# Fitting a helical minibinder to a DUF1330 protein

A phenylalanine on a short helix near the N terminus marked this binding site, with a proline-containing loop on one side and a helical stretch rich in polar residues on the other. The target was a DUF1330 domain-containing protein from a Solirubrobacterales bacterium, and the binder was an 84-residue miniprotein. All structures and outcomes here were computed, so each verdict reflects a predicted interface and not a measured affinity.

Target: MPVIDPTPEQFKALVESDDESPIVMVNLIRFKDQATGIDEGMTGAEAYATYGRNIAPYLSEVGGEVLISTNTVESVIGPEEAEWDAVLLVRYPSRKAFVAMITNPGYQKEHEHRAAGVEEARLILSGLAFGGSA

Starting binder: MRVREALEEFARRLEERADRGMSMRTFLDMLEEVMDKIDDPEVRVKLFLRIFGVYQVGMRKGRLSSDQVREIVKAIREFIESLD

Predicted starting complex, target first:
Amino acid sequence: MPVIDPTPEQFKALVESDDESPIVMVNLIRFKDQATGIDEGMTGAEAYATYGRNIAPYLSEVGGEVLISTNTVESVIGPEEAEWDAVLLVRYPSRKAFVAMITNPGYQKEHEHRAAGVEEARLILSGLAFGGSA
Amino acid sequence: MRVREALEEFARRLEERADRGMSMRTFLDMLEEVMDKIDDPEVRVKLFLRIFGVYQVGMRKGRLSSDQVREIVKAIREFIESLD
Repeated sequence: MPVIDPTPEQFKALVESDDESPIVMVNLIRFKDQATGIDEGMTGAEAYATYGRNIAPYLSEVGGEVLISTNTVESVIGPEEAEWDAVLLVRYPSRKAFVAMITNPGYQKEHEHRAAGVEEARLILSGLAFGGSA
Repeated sequence: MRVREALEEFARRLEERADRGMSMRTFLDMLEEVMDKIDDPEVRVKLFLRIFGVYQVGMRKGRLSSDQVREIVKAIREFIESLD
């Protein structure tokens, strides 16, 4: 079964953490060929692009920042066929900042575009190696 | 208490529409309305914790079944009771 969202247990662990240090969310994304739901008629990549544009104010509001956004992904080590279409690194000041964004109802309406365009995803929380304030 | 009243109204409105299920867009519109009345990020997060599994199915499928709407109503009412 494709995975595009955290489990309830993963989400709870994120919410209940008392770690306030800055994080980098590593996004590994594979797009649908054709978007579904509210974006039927466009490609999955186009739906995801709509999501990215529309959530920018919400990301900024919580102090988040896209550090790296990629295109064109190829497998050099691993399965010969690339598993992902895009890699994005997004920094947040804290887990709480990320949770605040994703529980904002305005963000959630735009999240429908992500659901319309994404076939499979991983979201990997990494700590900043240097520490300090963002 | 404005938070309790807003959540009670939300549960009631959802239950009134439960028989046929609802589109995720309709649910999100209703959720936005109630969250605008609740000016407390901690309450928002706790609500999401309670409904998260069903919420994600609705987001993925574009709609919530009658049973899923009723499951959300139950979760909201249990959450309201926890506010005491």

The binder met the site with its second and third helices. Each variant mutated the incumbent, the best binder so far, and was compared with it.

## The face around the target's Phe11

In terms of predicted binding, Val45Leu left the binder on par with the incumbent. On the third helix, valine had touched the target's Val15, Val99 and Thr103, whereas leucine reached only Val15. The binder's Tyr55 also lost its hydrogen bond to target Gln108. These losses carried no evident cost, but valine stayed.

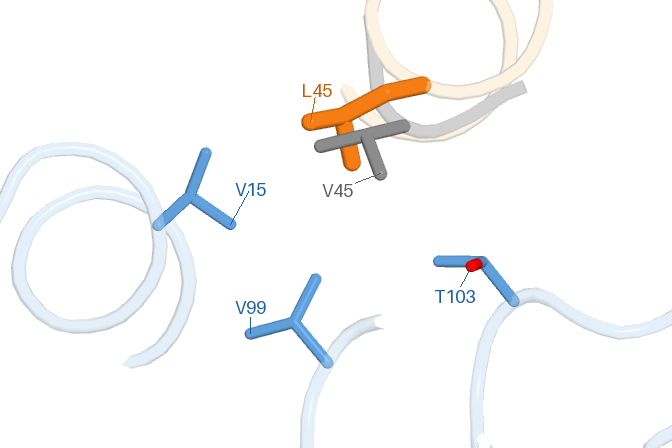
Val45Leu beside Val15, Val99 and Thr103, with the old side chain gray, the new one orange and target residues blue. Each close-up shows one of several predicted models, with close polar atoms joined by dashes; some don't hold up in repeat predictions, and the text doesn't count them.

With Val34Ala/Phe52Tyr, the target was expected to be held more tightly, and this variant became the incumbent. Position 34, on the second helix, made no lasting contact in either form. Tyrosine at 52, on the third, lay against the target's Pro6, Thr7, Pro8 and Phe11, as phenylalanine had. Aromatic rings suit proline-rich surfaces, but the contacts neither explained the gain nor showed which mutation supplied it.

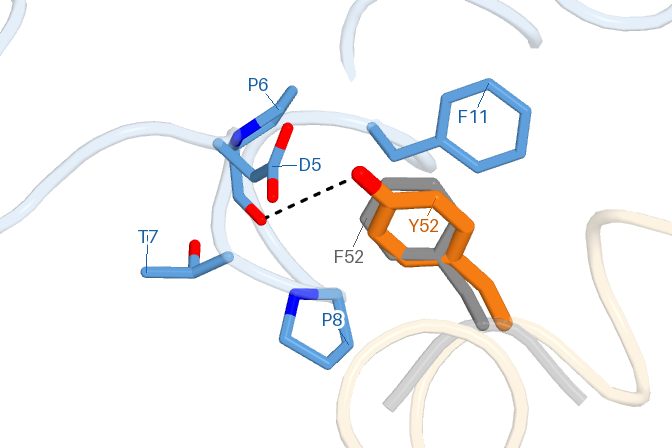
Phe52Tyr with target residues Asp5 through Pro8 and Phe11.

For Leu28Met/Val45Ser, modelled binding was weaker than the incumbent's. On the second helix, methionine kept leucine's contacts with the target's Gln108 and Lys109 but lost Glu112. Serine only grazed the patch that valine had covered. A small polar group is probably a poor match for that largely nonpolar surface, though either mutation could have been responsible.

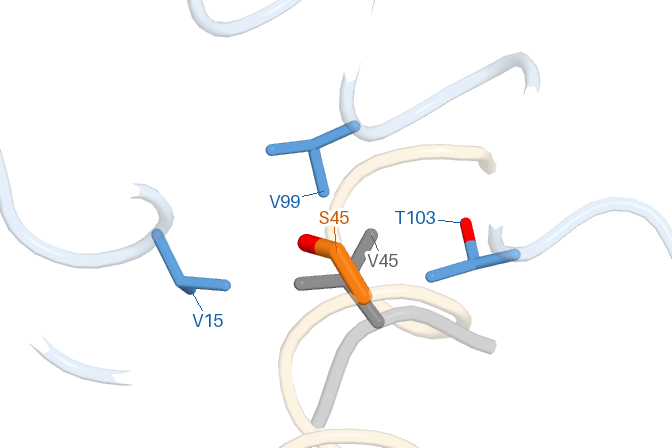
Val45Ser near the target's Val15, Val99 and Thr103.

When it came to Tyr52Arg/Gln56Glu, predicted binding got far worse, and no reliable complex emerged. Tyrosine had covered the target's Phe11 and neighboring prolines, while glutamine, a turn along the helix, had hydrogen-bonded to the backbone of target Pro6. Replacing the ring with a flexible cation, or adding an acid near the target's Asp5, could each have disrupted this region.

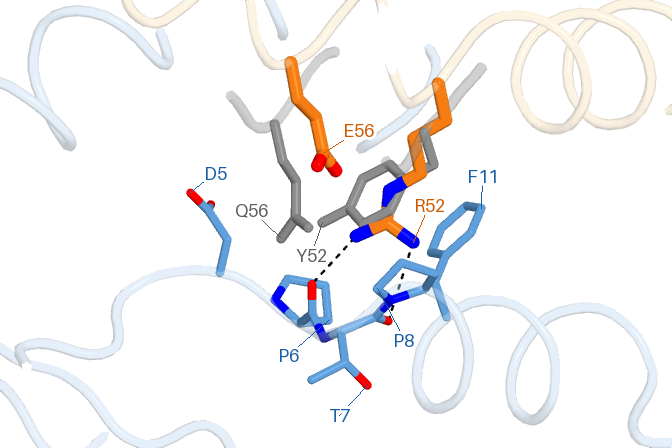
Tyr52Arg/Gln56Glu with the target's Asp5, Pro6, Thr7, Pro8 and Phe11.

## Around the target's Gln108, Lys109 and Glu112

In the Arg25Leu/Leu28Asn variant, computed recognition of the target was far poorer than in the incumbent. The binder could no longer be placed with confidence. On its second helix, Arg25 had formed a salt bridge with the target's Glu112, and Leu28 had rested on Gln108, Lys109 and Glu112. Long polar side chains offer methylene groups for such packing, so the pair may have sacrificed both charge pairing and nonpolar cover.

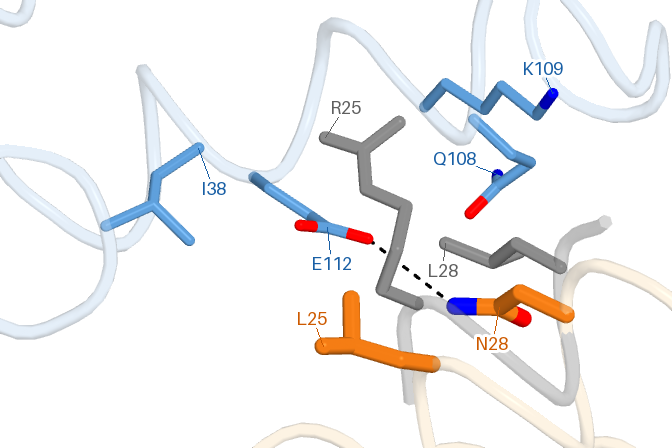
Arg25Leu/Leu28Asn with the target's Ile38, Gln108, Lys109 and Glu112.

Applied to the incumbent, Tyr55Asn favored binding in the model and was carried forward. On the third helix, asparagine retained the hydrogen bond to the target's Gln108 without tyrosine's packing. The binder's Gln56 switched its hydrogen bond from the target's Pro6 backbone to Asp5, its Met59 gained contact with His111, and its Arg60 bonded to the Pro2 backbone. The smaller side chain may have let this end of the helix settle more favorably.

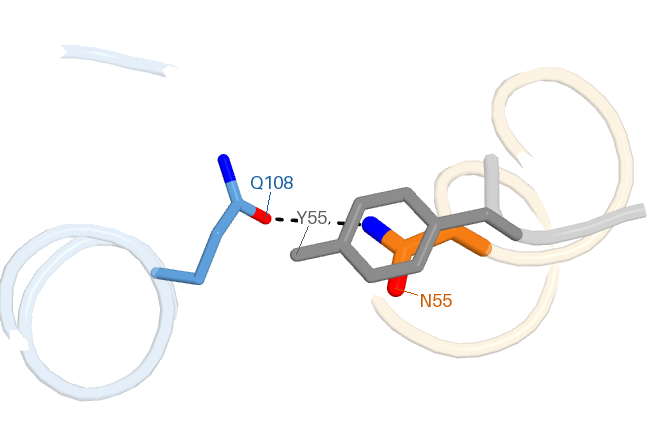
Tyr55Asn facing the target's Gln108.

In predicted binding, Val3Ala/Met59Arg made the binder inferior to the incumbent. Position 3, on the first helix, had no persistent target contact. On the third, methionine had lain across the target's Gln108, His111 and Glu112; arginine hydrogen-bonded to Gln108 and His111 but no longer packed on Glu112. The binder's Arg60 also let go of target Pro2 and Ile4. The new hydrogen bonds apparently did not offset the pair's costs.

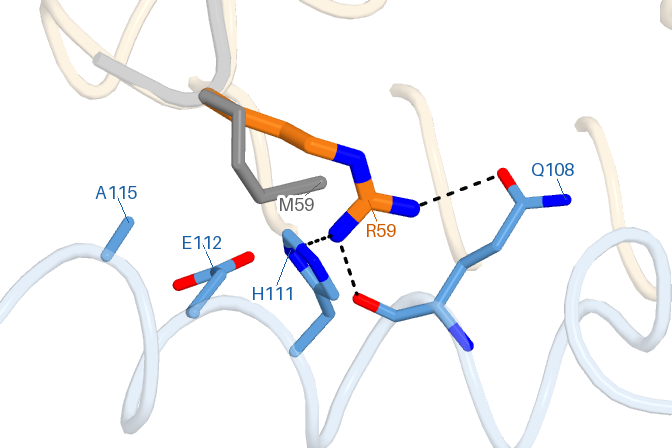
Met59Arg with the target's Gln108, His111, Glu112 and Ala115.

Were Arg25Phe adopted, the target was expected to be held more weakly. The salt bridge to the target's Glu112 disappeared, phenylalanine found no steady partner, and the binder's Leu28 lost touch with Glu112 too. This lone mutation suggested that a positive charge served the position better than a hydrophobic group.

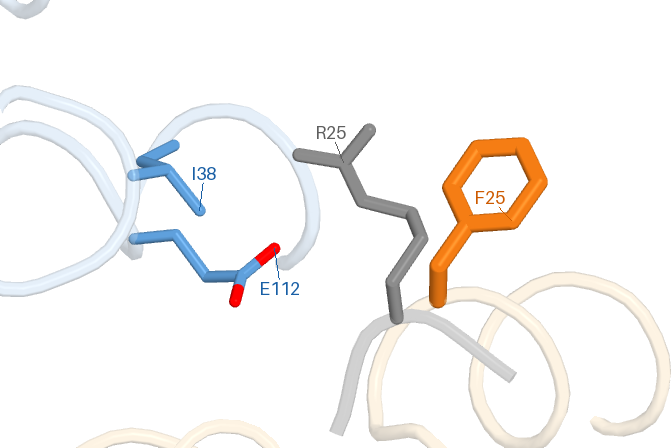
Arg25Phe near the target's Ile38 and Glu112.

For Glu32Met, expected binding was weaker than the incumbent's. On the second helix, methionine preserved glutamate's packing against the target's Pro105 and Lys109 but could not form its salt bridge with Lys109. The binder's Arg60 also lost its bond to the target backbone. With local packing retained, the missing charge was the likeliest cause.

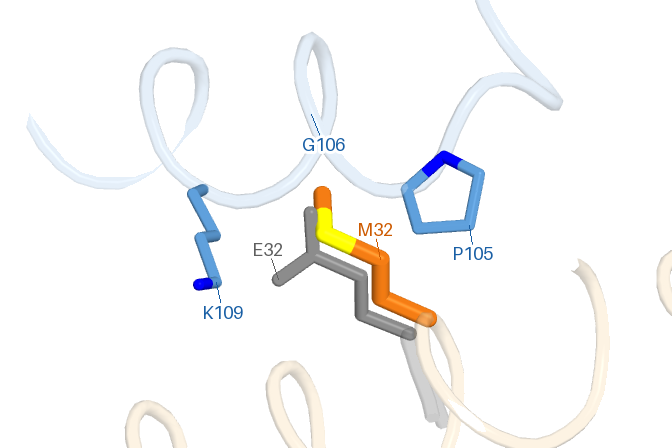
Glu32Met beside the target's Pro105, Gly106 and Lys109.

As for Phe48Arg/Met59Phe, modelled binding got much worse, leaving no trustworthy pose. The binder's Phe48, on the third helix, had sat among the target's Phe11, Thr103 and Gln108. Burying a charge there would plausibly be costly, although a rigid ring replacing methionine beside target His111 might also have contributed.

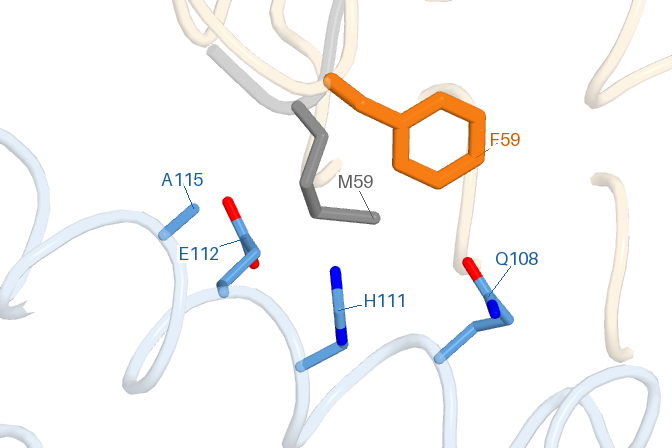
Met59Phe, with the variant laid onto the earlier design's pose, beside the target's Gln108, His111, Glu112 and Ala115.

In the Arg50Gln/Met59Lys variant, predicted recognition was about equal to the incumbent's, and neither mutation was kept. Position 50, on the third helix, stayed clear of the target. Lysine exchanged methionine's packing on the target's Gln108 and Glu112 for hydrogen bonds to Gln108 and His111. Positive charge was thus tolerable at 59, so charge alone seemed unlikely to explain the earlier arginine result.

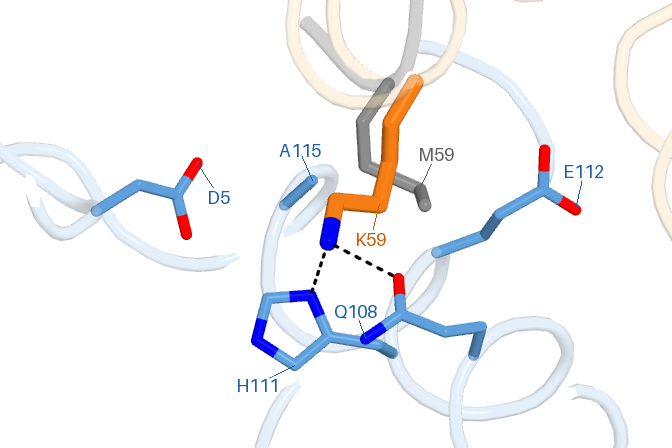
Met59Lys with the target's Asp5, Gln108, His111, Glu112 and Ala115.

Applied to the incumbent, Met24Phe/Leu28Glu strongly disfavored computed binding. Methionine, on the second helix, had only brushed the target's Glu112, and phenylalanine made no stable contact. Glutamate at 28 abandoned the target's Gln108 and Lys109 and sat close to the like-charged Glu112, while the binder's Asn55 lost its hydrogen bond. Repulsion was a plausible cause, though it was not tested alone.

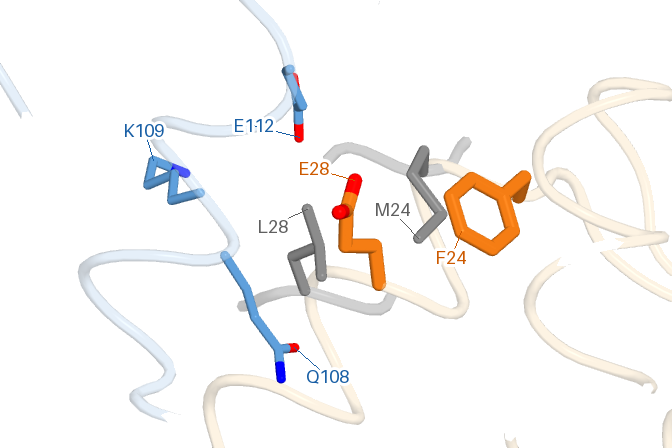
Met24Phe/Leu28Glu with the target's Gln108, Lys109 and Glu112.

## The center of the site and its rim

In terms of predicted binding, Met35Glu/Phe48Leu left the binder far inferior to the incumbent. No dependable binding arrangement was found. Methionine, on the second helix, had rested on the target's Pro105, whose ring offers a carboxylate no partner. Leucine simultaneously shrank the side chain facing target Phe11.

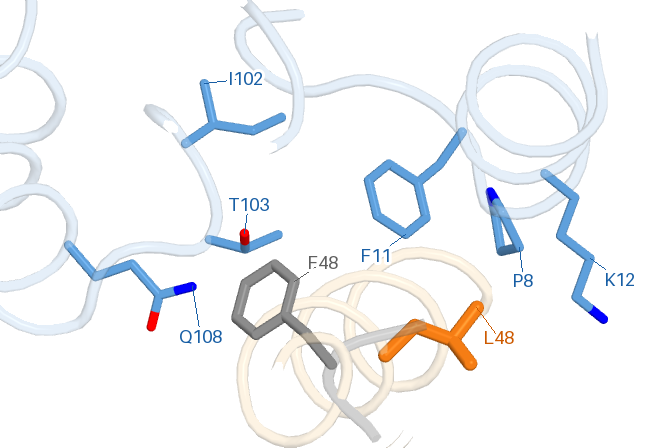
Phe48Leu among the target's Pro8, Phe11, Lys12, Ile102, Thr103 and Gln108.

With Phe48Leu alone, the target was expected to be held more weakly. Leucine still touched the target's Thr103 and Gln108 but no longer reached Phe11, suggesting that the ring's size or aromatic contact mattered. The drop was milder than in the preceding pair, which implicated Met35Glu as an additional burden there.

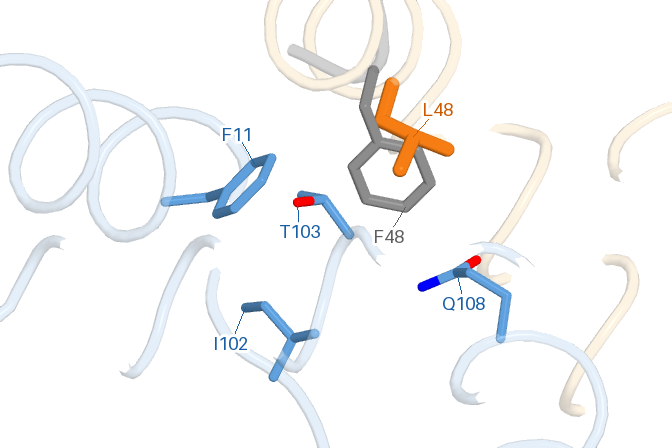
Phe48Leu with the target's Phe11, Ile102, Thr103 and Gln108.

For Arg60Tyr, modelled binding was on par with the incumbent's. Arginine, on the third helix, had engaged the target's Pro2 backbone and Ile4; tyrosine lay against His111, Glu112 and Ala115 instead. One set of rim contacts seemingly substituted for the other, and arginine remained.

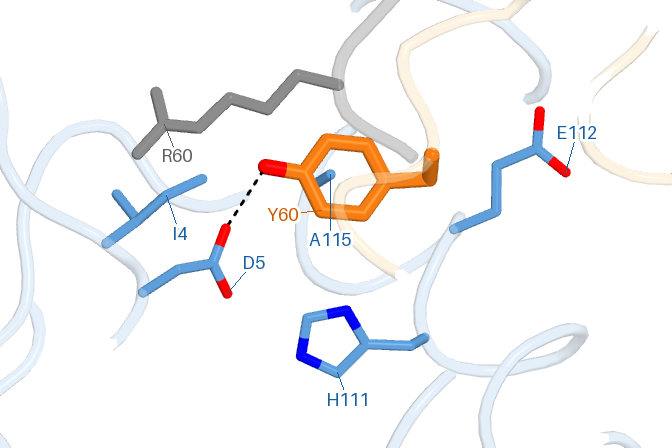
Arg60Tyr, with the old binder laid onto the new pose, near the target's Ile4, Asp5, His111, Glu112 and Ala115.

When it came to Leu49Met, predicted binding stayed about where it was. On the third helix, methionine kept leucine's contacts with the target's Phe11 and Lys12 and added Val15, while the binder's Leu28 lost target Glu112. Either nonpolar side chain appeared adequate, and leucine was retained.

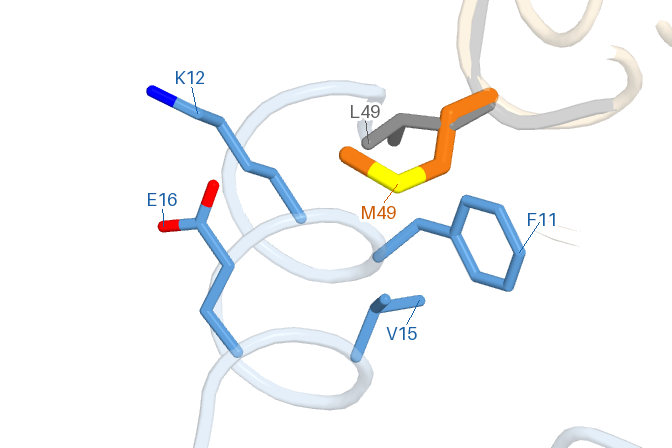
Leu49Met beside the target's Phe11, Lys12, Val15 and Glu16.

In the Leu28Val/Asn55His variant, computed recognition was much poorer than in the incumbent. The shorter valine lost leucine's packing and merely skimmed the target's Lys109. Histidine kept the hydrogen bond to target Gln108, but the binder's Gln56 lost its bond to Asp5. Too little reach at 28, renewed bulk at 55, or both could have accounted for the decline.

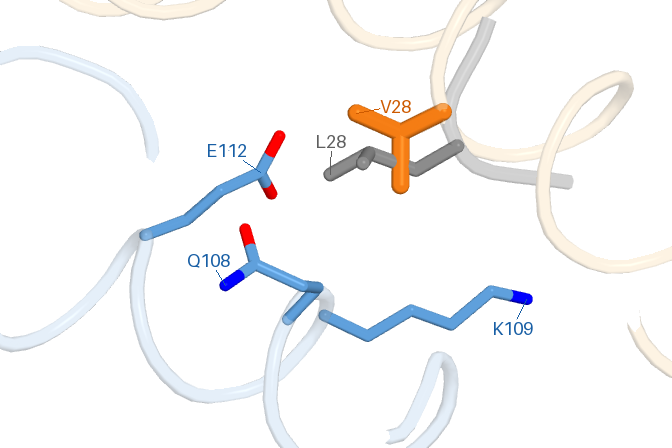
Leu28Val with the target's Gln108, Lys109 and Glu112.

Applied to the incumbent, Met59Leu was roughly neutral for predicted binding and was not adopted. Leucine gave up the target's Gln108 while keeping His111 and Glu112. Together with the lysine variant, this suggested that the position had some latitude.

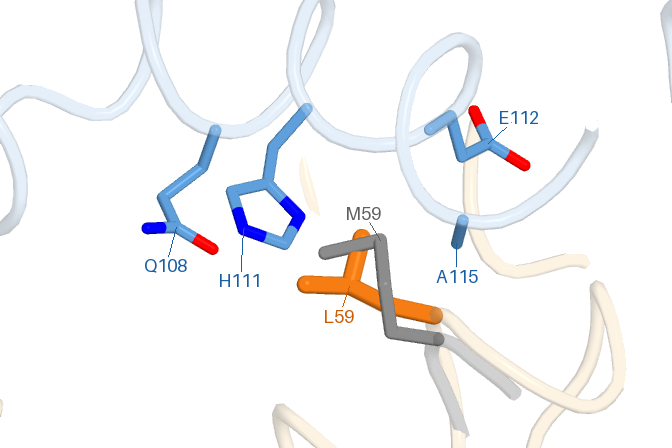
Met59Leu near the target's Gln108, His111, Glu112 and Ala115.

In terms of predicted binding, Met35Phe/Pro41Glu made the binder superior to the incumbent, which it replaced. Phenylalanine took over methionine's contact with the target's Pro105, and the binder's Leu31 joined it there. Glutamate, on the third helix, lightly touched the target's Lys96 and Ala100, where proline had made no steady contact. Better cover of Pro105 or a weak attraction to Lys96 may have helped, but neither mutation was isolated.

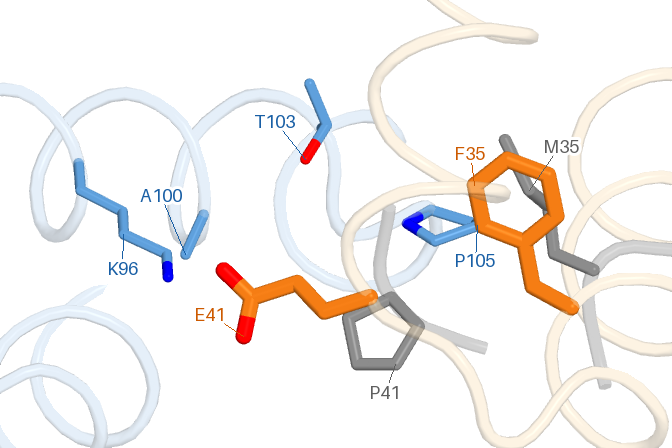
Met35Phe/Pro41Glu with the target's Lys96, Ala100, Thr103 and Pro105.

## What the target asked of a binder

The best design carried Val34Ala/Met35Phe/Pro41Glu/Phe52Tyr/Tyr55Asn. Its interface was modelled with confidence, and its predicted binding was far better than the starting binder's.

Final binder: MRVREALEEFARRLEERADRGMSMRTFLDMLEEAFDKIDDEEVRVKLFLRIYGVNQVGMRKGRLSSDQVREIVKAIREFIESLD

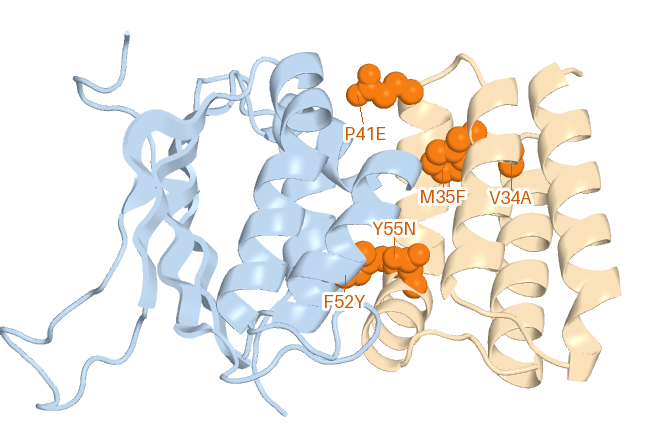
The whole final complex, with the target pale blue, the binder pale orange and side chains that differ from the start as orange spheres.

The predictions favored a nonpolar center: binder Phe48 and Tyr52 against the target's Phe11 and nearby prolines, flanked by aliphatic residues at 45 and 49, with Leu31 and Phe35 over target Pro105. In the final model, Tyr52 also hydrogen-bonded to the target's Pro6 backbone. Leucine at 28 appeared well matched to the target's Gln108 and Lys109, although every replacement came with another mutation.

Around that center, the predictions favored complementary polar groups: binder Glu32, accompanied by Asp29, against target Lys109; a compact Asn55 bonding to Gln108; and Gln56 facing Asp5. Arginine was preferred to phenylalanine at 25, though its salt bridge was not evident in the final model. Binder positions 59 and 60 allowed some variety.

The changes to avoid, by these predictions, were shrinking Phe48 and making position 25 or 32 hydrophobic. Paired mutations also cautioned against arginine at 48 or 52, serine at 45, and acids at 28, 35 or 56.